A binder for this site faces a surface of mixed charge. Acidic side chains dominate, but arginines sit among them, with small greasy patches between. A positive group that reaches one carboxylate can easily end up beside an arginine, and a greasy group has only small areas to cover. The target is an aspartyl protease from Caulobacter, perhaps only one domain of it, and the binder is a nanobody.

Nothing here is measured: the structures are computed, and each verdict on binding comes from how a structure prediction model rates that variant's interface. Whether any of these designs really binds is unknown.

Target sequence: MRSRVSFLIAFAALPWATLGVAHAGETRCWFENGAVIAPAAIGDMAGDYVVDLSAPRTLLHNTKAQMAGITTEAVTLPVQIAGLKASAVTVTIADLDDRGAGFVTPIAGVIGMDVLAGHSIEIDFSACQVRIDQPWRARRQVVLPVEVIDGLPTIAAAVSDGPTARSGAFAIDTASRAMARLSTREGRVAGKLDVNARHKAPARLRALSIAGVLAENVPATLAEDLPEGVSGTLGTALWARHRLRLSADARTLSIAP
Starting binder: EVQLVESGGGLVQAGGSLRLFCAASGFTVSSYIMAWLRQAPGKRREWVALIRKDGSTKYADSVKDRFTISRDNAKNTVSLQMNSLKPEDTAIYFCARQGQYTLDLWGQGTQVTVSS

Modelled complex:
């Protein structure tokens, strides 16, 4: 009589009550118009935010800022996403109406690398999930070395306009459908894209190579606000149907099915 | 070489008007969001007005209906018409370009002083 009751009570009370539920280090996302969109908050402004590994700064949409009485070009606020809390982020106020055009989801801002640096970040583009500081599991993967330039994680790629080829560091763009965006500082190759755009001709790289894999006749646009030393960005058309993981020390990018 | 140069600042009586100009070189103003910001002594720099690529505009609440931002594509300039000026409008006014993520190009600024 006594031993059965004591045994049941002891086991029923402890395992479930003391099991540490892993802190949520993940959130669902939406993949819309080439952007990863996830719930997040800047200060008390909860909403839907673009998650962009090629953004050096976290942005708050000026419409949200104005409604909150913020008139300055920047403000220091906490930022929360996927269980991550960054306590004092200098958030830049920007007009995002052009970036929000073509979205069903109203965009409150952009979560950038100033928040995400120092953490492992996984994006599953098929299921659309963002995981932060969670275990990475992949049976098959490609692992690329990452160089951080002015706070942006980059991978090596080569671009060509036909006669001229250049190797460079390319940021990981999780916020646009573009296959490639090339810095206006990239000499003749950037100059060729600029001439084509001015003449309304198709703007294409003759070739793009990443880790020895060659693509030809690649759609590309120009980018003017990339840091010195960053040759361009590689967009979500490359990452589609994959899982990406940037390591917490920002030394590797893993790409898995 | 890419740059912005402001002009048209000065001293004006309260209730008066002033027009600021921003000349751009090395890029086309209509291809970017262009903005005016201001910094009063001892304060942080704040938004005043912006004009988008499509020509639509946005204003800070403190200047709405008094200030007008406009763009002249032929001269590659942005201007700010400031009417009904108040002493609180006293500041250094900056022209800036918004790139993809941040204001990536700034002028040196022009002083506007509104006396009572």
């Amino acid at each position: 009589m006594r031993s059965r009751v004591s045994f049941l009570i002891a086991f029923a009370a402890l395992p479930w009550a003391t099991l540490g539920v892993a802190h949520a280090g993940e959130t669902r996302c939406w993949f819309e118009n080439g952007a990863v969109i996830a719930p997040a908050a800047i200060g008390d402004m909860a909403g839907d935010y673009v998650v962009d590994l090629s953004a050096p700064r976290t942005l708050l949409h000026n419409t949200k800022a104005q409604m909150a009485g913020i008139t300055t070009e920047a403000v220091t606020l906490p930022v929360q996403i996927a269980g991550l809390k960054a306590s004092a982020v200098t958030v830049t106020i920007a007009d995002l109406d052009d970036r929000g055009a073509g979205f069903v989801t109203p965009i409150a801002g952009v979560i950038g690398m100033d928040v995400l640096a120092g953490h492992s970040i996984e994006i599953d583009f098929s299921a659309c999930q963002v995981r932060i500081d969670q275990p990475w599991r992949a049976r098959r993967q490609v692992v690329l070395p990452v160089e951080v330039i002015d706070g942006l994680p980059t991978i090596a790629a080569a671009v060509s306009d036909g006669p001229t080829a250049r190797s460079g560091a390319f940021a990981i763009d999780t916020a646009s459908r573009a296959m490639a965006r090339l810095s206006t500082r990239e000499g003749r190759v950037a100059g060729k894209l600029d001439v084509n755009a001015r003449h309304k001709a198709p703007a294409r790289l003759r070739a793009l190579s990443i880790a020895g894999v060659l693509a030809e006749n690649v759609p590309a646009t120009l980018a003017e606000d990339l840091p010195e030393g960053v040759s361009g960005t590689l967009g979500t058309a490359l990452w589609a149907r994959h899982r990406l993981r940037l390591s917490a020390d920002a030394r590797t990018l893993s790409i898995a099915p | 070489e890419v740059q912005l140069v402001e002009s048209g600042g000065g001293l004006v009586q309260a209730g008066g008007s002033l027009r600021l100009f921003c000349a751009a070189s090395g890029f086309t103003v209509s291809s970017y969001i262009m903005a005016w910001l201001r910094q009063a002594p001892g304060k942080r720099r704040e938004w005043v007005a912006l004009i988008r690529k499509d020509g639509s505009t946005k204003y800070a609440d403190s200047v709405k209906d008094r200030f007008t931002i406009s763009r002249d594509n032929a001269k590659n300039t942005v201007s700010l018409q400031m009417n009904s000026l108040k002493p609180e409008d006293t500041a250094i006014y900056f022209c800036a370009r918004q790139g993809q993520y941040t204001l990536d190009l700034w002028g040196q600024g022009t002083q506007v002083t509104v006396s009572s």

Numbering simply counts along each chain, so binder positions don't follow antibody schemes. In the starting model, the binder's framework runs along target Thr71 to Glu73, with Arg45 salt-bridged to Glu73. In CDR2, Arg52 pairs with target Asp95 and Asp97, and Lys58 reaches Asn62, Thr63 and Gln66. In CDR1, Tyr32 hydrogen-bonds to Glu224. CDR3 crosses the area between Asp52 and Asp225. Each round changes the best design so far, called the parent.

## Round 1

The change is D54S + Y101R + T102R + D104N. In the parent, Asp54 (CDR2) has no steady contact. The other three are in CDR3: Tyr101 hydrogen-bonds to target Ser54 and packs on Ser54, Ala55 and Pro56, Thr102 packs on Arg57, and Asp104 sits near the like-charged Asp225.

For binding to the target, the set is predicted to be inconsequential, and the parent stays.

Arg101 now forms a salt bridge with target Asp52, but it also lies near Arg99 and Arg181. Arg102 only grazes Thr92, and Asn104 finds no steady partner. The new attraction is probably offset by repulsion from the target's arginines.

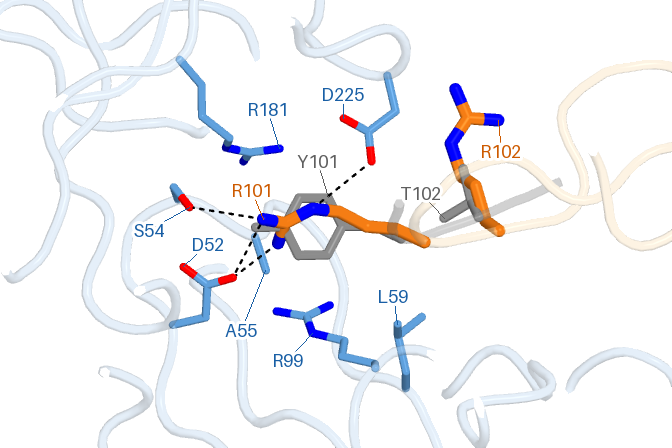
Y101R and T102R with target Asp52, Ser54, Ala55, Leu59, Arg99, Arg181 and Asp225; old side chains are gray, new ones orange and target residues blue. Throughout, dashed lines are the polar contacts of just the one model drawn; a bond that most other predictions lack is treated as absent in the text.

## Round 2

The change is R52H + Q98M + Q100N. Arg52 (CDR2) holds target Asp95 and Asp97 by salt bridges. In CDR3, Gln98 packs on Ala94 and its side chain hydrogen-bonds to the backbone of Asp95, while Gln100 hydrogen-bonds to Arg181 and, through its own backbone, to Asp225.

Scoring against the target places this variant far below the parent in predicted binding, so it is dropped.

The model finds no trustworthy placement for it, so new contacts can't be read. Losing the full positive charge facing two aspartates is a likely contributor, though three changes came together.

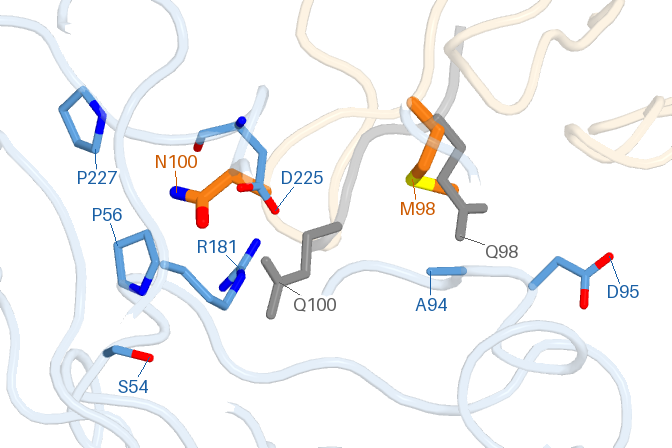
Q98M and Q100N with target Ser54, Pro56, Ala94, Asp95, Arg181, Asp225 and Pro227.

## Round 3

The change is K53R + D54S + Q100R. Lys53 (CDR2) only grazes target Asp98, Asp54 has no steady contact, and Gln100 (CDR3) holds Arg181 and Asp225 as before.

The flag on this set is a possible affinity gain, a plain one by prediction, and it becomes the parent.

Arg53 now forms a salt bridge with Asp98. Arg100 forms salt bridges with Asp52 and Asp173 and a hydrogen bond to Ser176, though it sits near Arg99 and Arg181. Some of Tyr101's and Thr102's packing is lost. The added pairing with acids probably helps, but the set can't say which change matters.

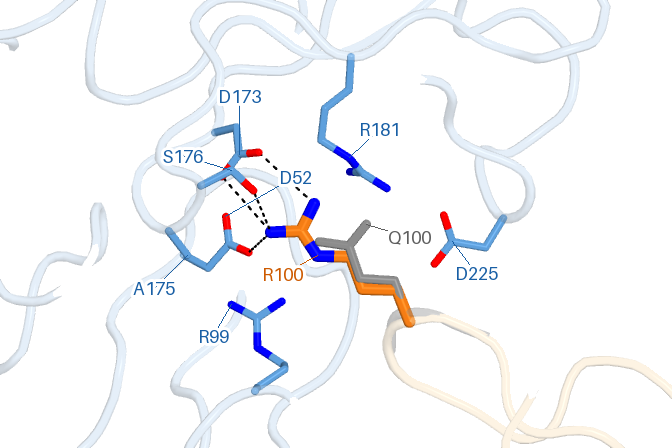
Q100R with target Asp52, Arg99, Asp173, Ala175, Ser176, Arg181 and Asp225.

## Round 4

The change is R53K + Y101W + L103N. Arg53 is salt-bridged to target Asp98. Tyr101 now hydrogen-bonds to Asp52 and packs on Ala55 and Leu59, and Leu103 (CDR3) just grazes Glu73.

Together these are predicted to render the binder neither more nor less potent, and the parent stays.

Lys53 falls back to a light touch on Asp98. Trp101 gives up the hydrogen bond but packs on Ala55, Pro56 and Leu59, and Asn103 touches Glu73 as lightly as leucine did. The wider aromatic surface may make up for the lost polar contacts.

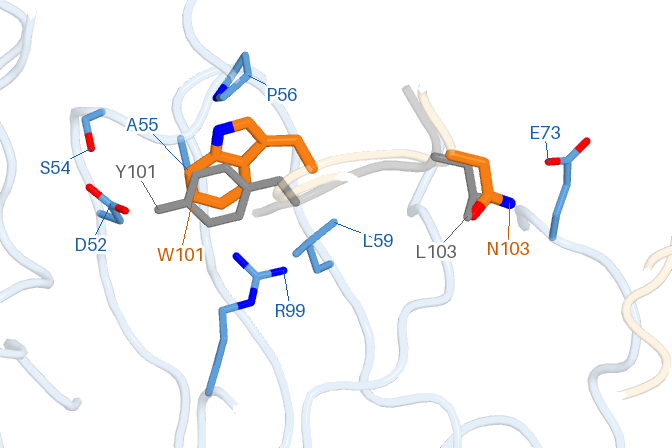
Y101W and L103N with target Asp52, Ser54, Ala55, Pro56, Leu59, Glu73 and Arg99.

## Round 5

The change is Y101R alone. Tyr101 has the contacts just described: Asp52, Ala55 and Leu59 on the target.

The interface prediction for Y101R is likely worse than the parent's, so the parent stays.

Arg101 forms a salt bridge with target Asp225, hydrogen-bonds to the backbone of Ser54 and packs on Ala55 and Pro56. It also comes close to target Arg99 and is next in sequence to the binder's own Arg100. Crowded positive charge is the likely cost.

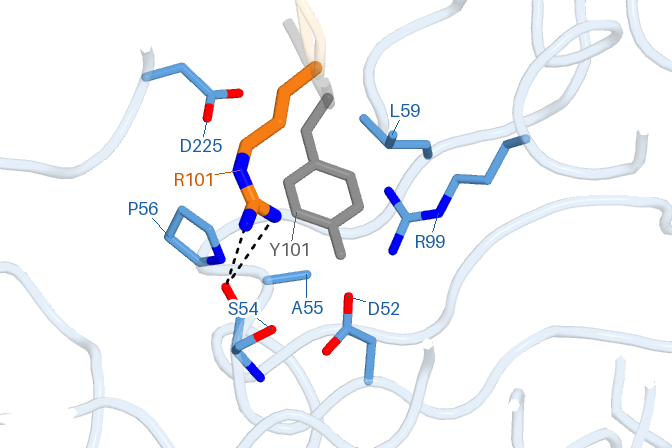
Y101R with target Asp52, Ser54, Ala55, Pro56, Leu59, Arg99 and Asp225.

## Round 6

The change is D104N alone. Asp104, late in CDR3, lightly touches target Asp225, another acid.

Bearing this substitution, the binder is predicted to bind the target more strongly. The gain is plain, and D104N joins the parent.

Asn104 touches Asp225 just as lightly, so the contact itself hardly changes. What changes is charge: asparagine is nearly the same size but neutral, which probably removes a repulsion between two carboxylates.

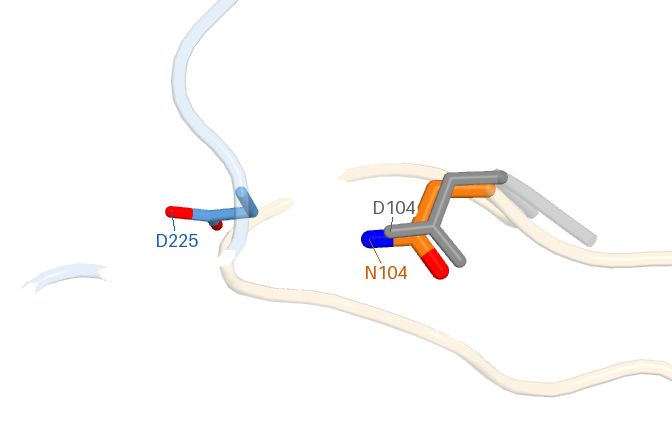
D104N with target Asp225.

## Round 7

The change is R52N + K58L + R100Y. Arg52 is salt-bridged to target Asp95 and Asp97. Lys58 (CDR2) packs on Asn62 and hydrogen-bonds to Gln66. Arg100 is salt-bridged to Asp52 and Asp173.

For binding to the target, this set is predicted to be very harmful, and the parent stays.

Asn52 only grazes Asp97, and Leu58 only grazes Asn62, Thr63 and Gln66. Tyr100 packs on Arg99 and Arg181 but has no salt bridge, and Tyr101 loses its contacts with Asp52. Three positive charges leave an acidic surface at once, which likely explains much of the drop without dividing the blame.

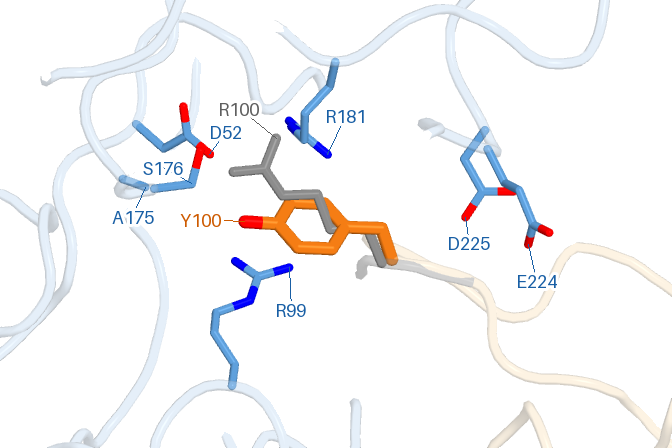
R100Y with target Asp52, Arg99, Ala175, Ser176, Arg181, Glu224 and Asp225.

## Round 8

The change is Y101W alone. Tyr101 hydrogen-bonds to target Asp52 and packs on Asp52, Ala55, Leu59, Arg99 and Val110.

Scoring against the target places Y101W level with the parent in predicted binding, and the parent stays.

Trp101 keeps the hydrogen bond and most of the packing, and adds Leu96. Both side chains are large aromatics with a polar group, so they probably do much the same job.

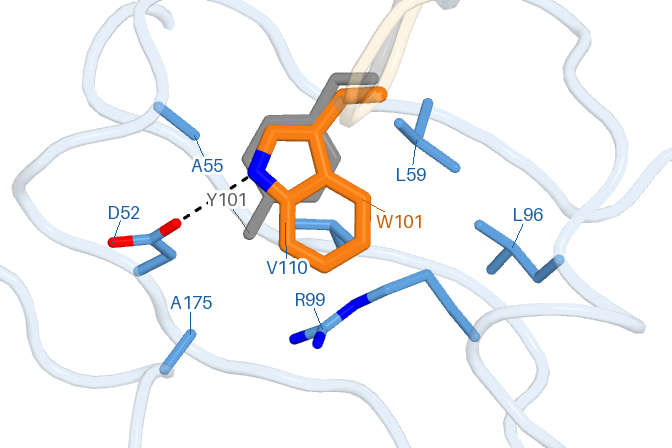
Y101W with target Asp52, Ala55, Leu59, Leu96, Arg99, Val110 and Ala175.

## Round 9

The change is S31L alone. Ser31, in CDR1, has no steady contact with the target.

The flag on S31L is a possible no-op for affinity, by prediction, and the parent stays.

Leu31 packs on target His199 and Tyr32 now packs on Glu224, but Ile33 loses its packing on Asp95. The small gain and the small loss may cancel.

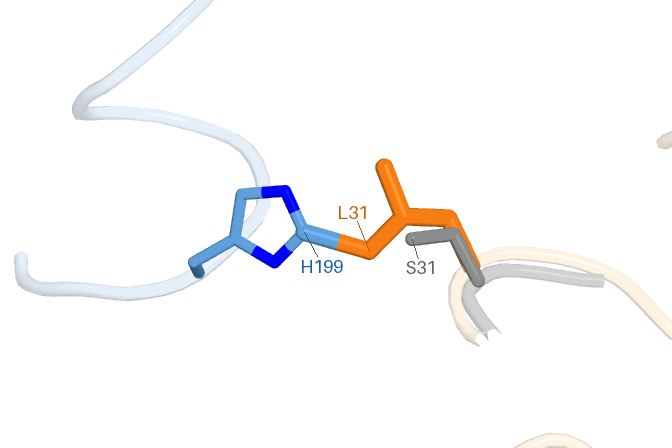
S31L with target His199.

## Round 10

The change is S54D + T102E + N104D. Ser54 has no steady contact, Thr102 grazes target Leu59 and Thr92, and Asn104 grazes Asp225.

The set is predicted to render the binder neither more nor less potent, and the parent stays.

Glu102 packs on target Arg57, Asp104 again lightly touches Asp225, and Arg100 loses its packing on Arg181. Glutamate's attraction to Arg57 may offset the acid restored beside Asp225, but the three effects can't be separated.

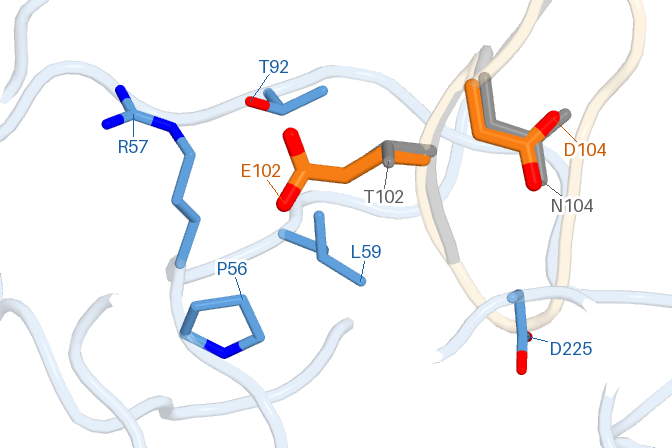
T102E and N104D with target Pro56, Arg57, Leu59, Thr92 and Asp225.

## Round 11

The change is S31L + R100Q + Y101R + T102Q. Ser31 has no steady contact. Arg100 is salt-bridged to target Asp52 and Asp173 but lies near Arg99 and Arg181. Tyr101 covers Asp52, Ala55 and Leu59, among others, and Thr102 grazes Leu59 and Thr92.

The interface prediction for the set is likely better than the parent's, by a plain margin, and it becomes the parent.

Leu31 packs on Asn196. Gln100 hydrogen-bonds to Arg181 and to the backbone of Leu222 and Glu224, and its own backbone holds Asp225. Arg101 takes the salt bridge to Asp52, Gln102 packs on Leu59 and Thr92, and Asn104 now hydrogen-bonds to Asp225. With a neutral neighbour at 100, Arg101 may pay less in repulsion, though four changes share the credit.

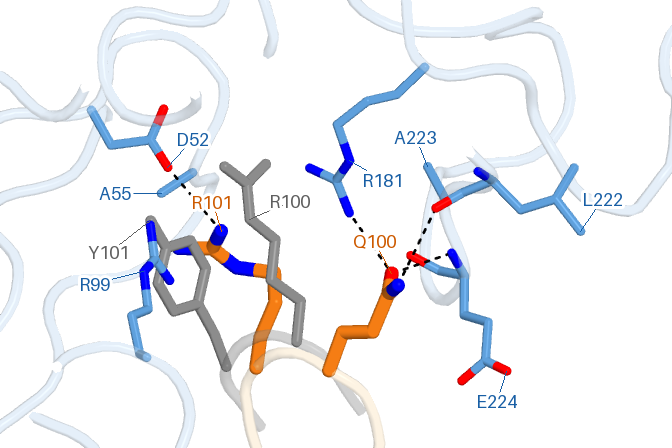
R100Q and Y101R with target Asp52, Ala55, Arg99, Arg181, Leu222, Ala223 and Glu224.

## Round 12

The change is Y32G alone. Tyr32, in CDR1, hydrogen-bonds to target Glu224 and packs on it.

Bearing this substitution, the binder is predicted to bind the target far less strongly, and the parent stays.

Gly32 has no steady contact. Gln102 also loses its packing on Thr92, and Asn104 its hydrogen bond to Asp225. Glycine has no side chain to replace tyrosine's ring and hydroxyl, which probably accounts for the loss.

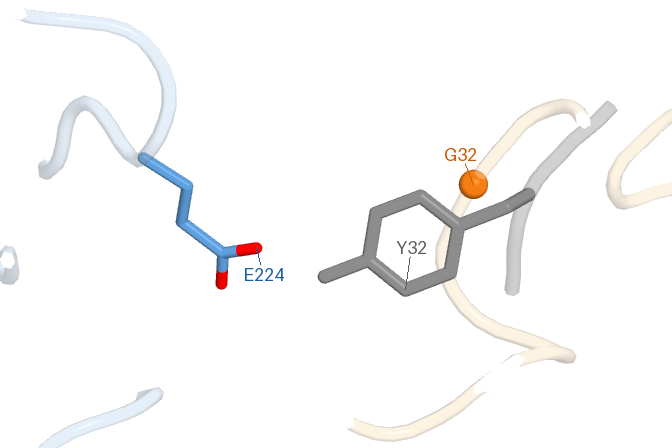
Y32G with target Glu224.

## Round 13

The change is L31S + S54D + Q100R + R101Y. Leu31 packs on target Asn196 and Ser54 has no steady contact. Gln100 holds Arg181, Leu222, Glu224 and Asp225, and Arg101 is salt-bridged to Asp52.

For binding to the target, the set is predicted to be harmful, and the parent stays.

Several new contacts look favorable: Asp54 forms a salt bridge with Arg99, Arg100 with Asp52 and Asp173, and Tyr101 hydrogen-bonds to Asp52. Gln102, however, loses its packing on Leu59 and Thr92. The contacts don't clearly explain the drop.

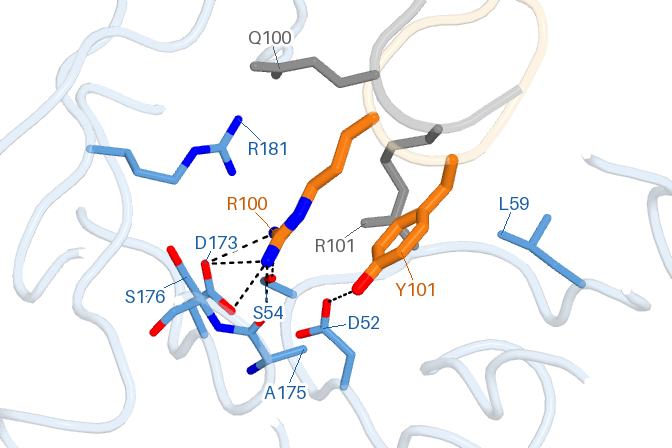
Q100R and R101Y with target Asp52, Ser54, Leu59, Asp173, Ala175, Ser176 and Arg181.

## Round 14

The change is L31I alone. Leu31 packs on target Asn196.

Scoring against the target places L31I level with the parent in predicted binding, and the parent stays.

Ile31 gives up Asn196 and lightly touches Arg198 and His199. The two side chains are equally greasy and alike in size, and the contact is probably too marginal for the difference to matter.

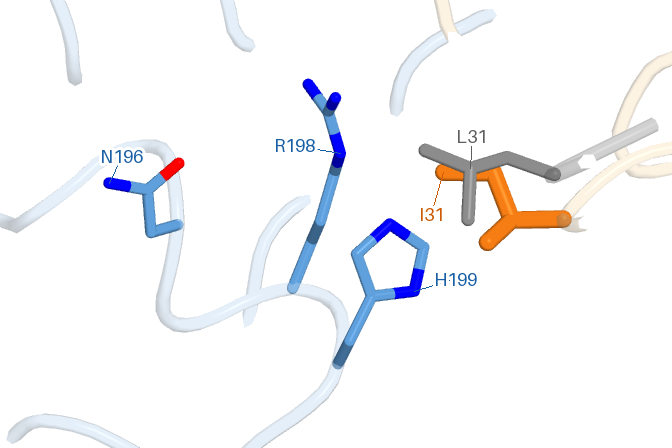
L31I with target Asn196, Arg198 and His199.

## Round 15

The change is R53K alone. Arg53 now lies near target Arg198, a like charge.

The flag on R53K is a possible no-op for affinity, by prediction, and the parent stays.

Lys53 forms a salt bridge with Asp98 and Leu31 adds packing on His199, while Gln100 loses its hydrogen bond to Arg181. Both residues carry the same positive charge, which likely keeps them interchangeable.

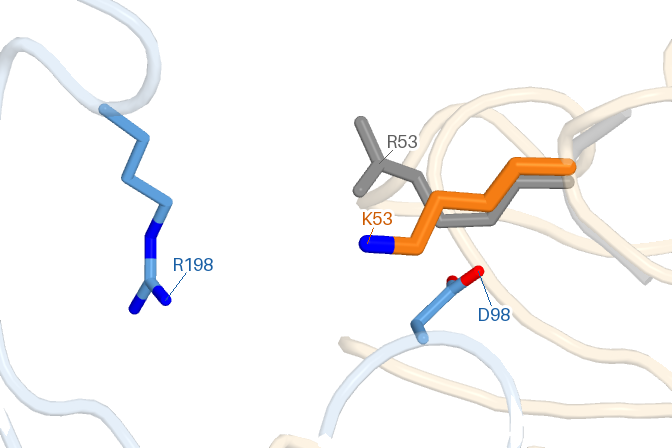
R53K with target Asp98 and Arg198.

## Round 16

The change is Q102L alone. Gln102 packs on target Leu59 and Thr92.

The change is predicted to render the binder less potent, and the parent stays.

Leu102 packs on the same two residues, so the contacts don't explain the result. The loss of glutamine's polar end is one possibility.

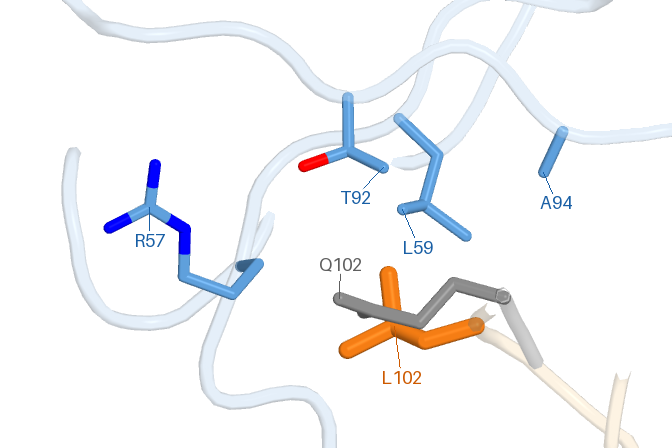
Q102L with target Arg57, Leu59, Thr92 and Ala94.

## Round 17

The change is I33L + R53Y + G99E + R101G. Ile33 (CDR1) packs on target Asp95, Arg53 lies near Arg198, Gly99 (CDR3) grazes Glu224 and Asp225, and Arg101 is salt-bridged to Asp52.

The interface prediction for the set is likely far worse than the parent's, so the parent stays.

The model again gives no reliable placement. Putting a glutamate near two target acids while removing an arginine from a third is a likely problem, but the changes weren't tested apart.

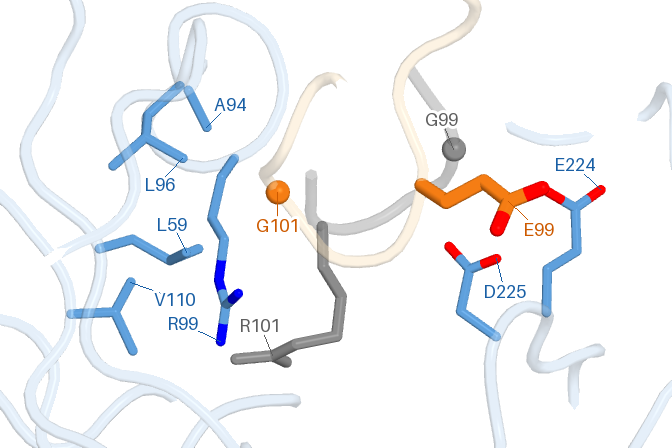
G99E and R101G, laid onto the earlier design's pose, with target Leu59, Ala94, Leu96, Arg99, Val110, Glu224 and Asp225.

## Where the design stands

The best design is the one from round 11, predicted to bind far more strongly than the start. It differs by S31L, K53R, D54S, Y101R, T102Q and D104N; position 100 is glutamine again.

Final binder: EVQLVESGGGLVQAGGSLRLFCAASGFTVSLYIMAWLRQAPGKRREWVALIRRSGSTKYADSVKDRFTISRDNAKNTVSLQMNSLKPEDTAIYFCARQGQRQLNLWGQGTQVTVSS

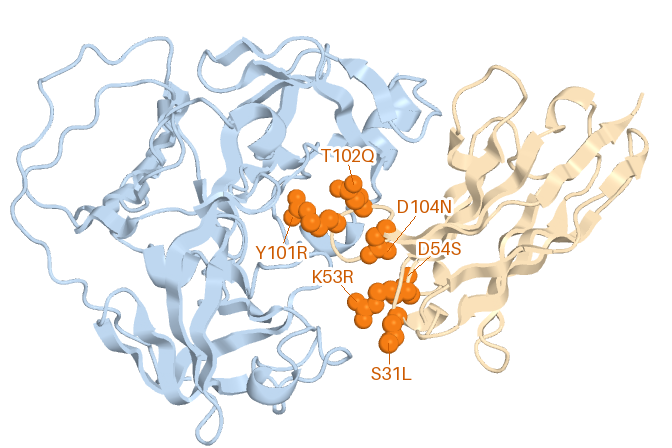
The whole final complex, with the target pale blue, the binder pale orange, and side chains that differ from the start shown as orange spheres.

## What this target wants from a binder

The predictions favor an aromatic with a hydroxyl at position 32, facing Glu224; its removal alone is very costly. They also favor keeping Arg52 against Asp95 and Asp97, and Lys58 by Asn62 and Gln66. Both were replaced only in groups, but every group that lost Arg52 fell sharply. The framework contacts along Thr71 to Glu73 persist into the final design and were never tested.

In CDR3, a neutral asparagine at 104 is favored near Asp225. It helped alone, although a later group that restored the acid came out level. Glutamine at 102 is favored over leucine. Positions 100 and 101 seem best judged together: arginine at 101 did worse beside Arg100, yet belongs to the best design beside Gln100. Tyrosine and tryptophan at 101 look equivalent in the setting where they were compared alone.

Other positions are forgiving. Arginine and lysine look interchangeable at 53, as do leucine and isoleucine at 31, and position 54 has shown no effect of its own.

The predictions advise against stripping positive charge from the Asp95 and Asp97 side, adding acids near Glu224 and Asp225, and crowding arginines together near Arg99 and Arg181.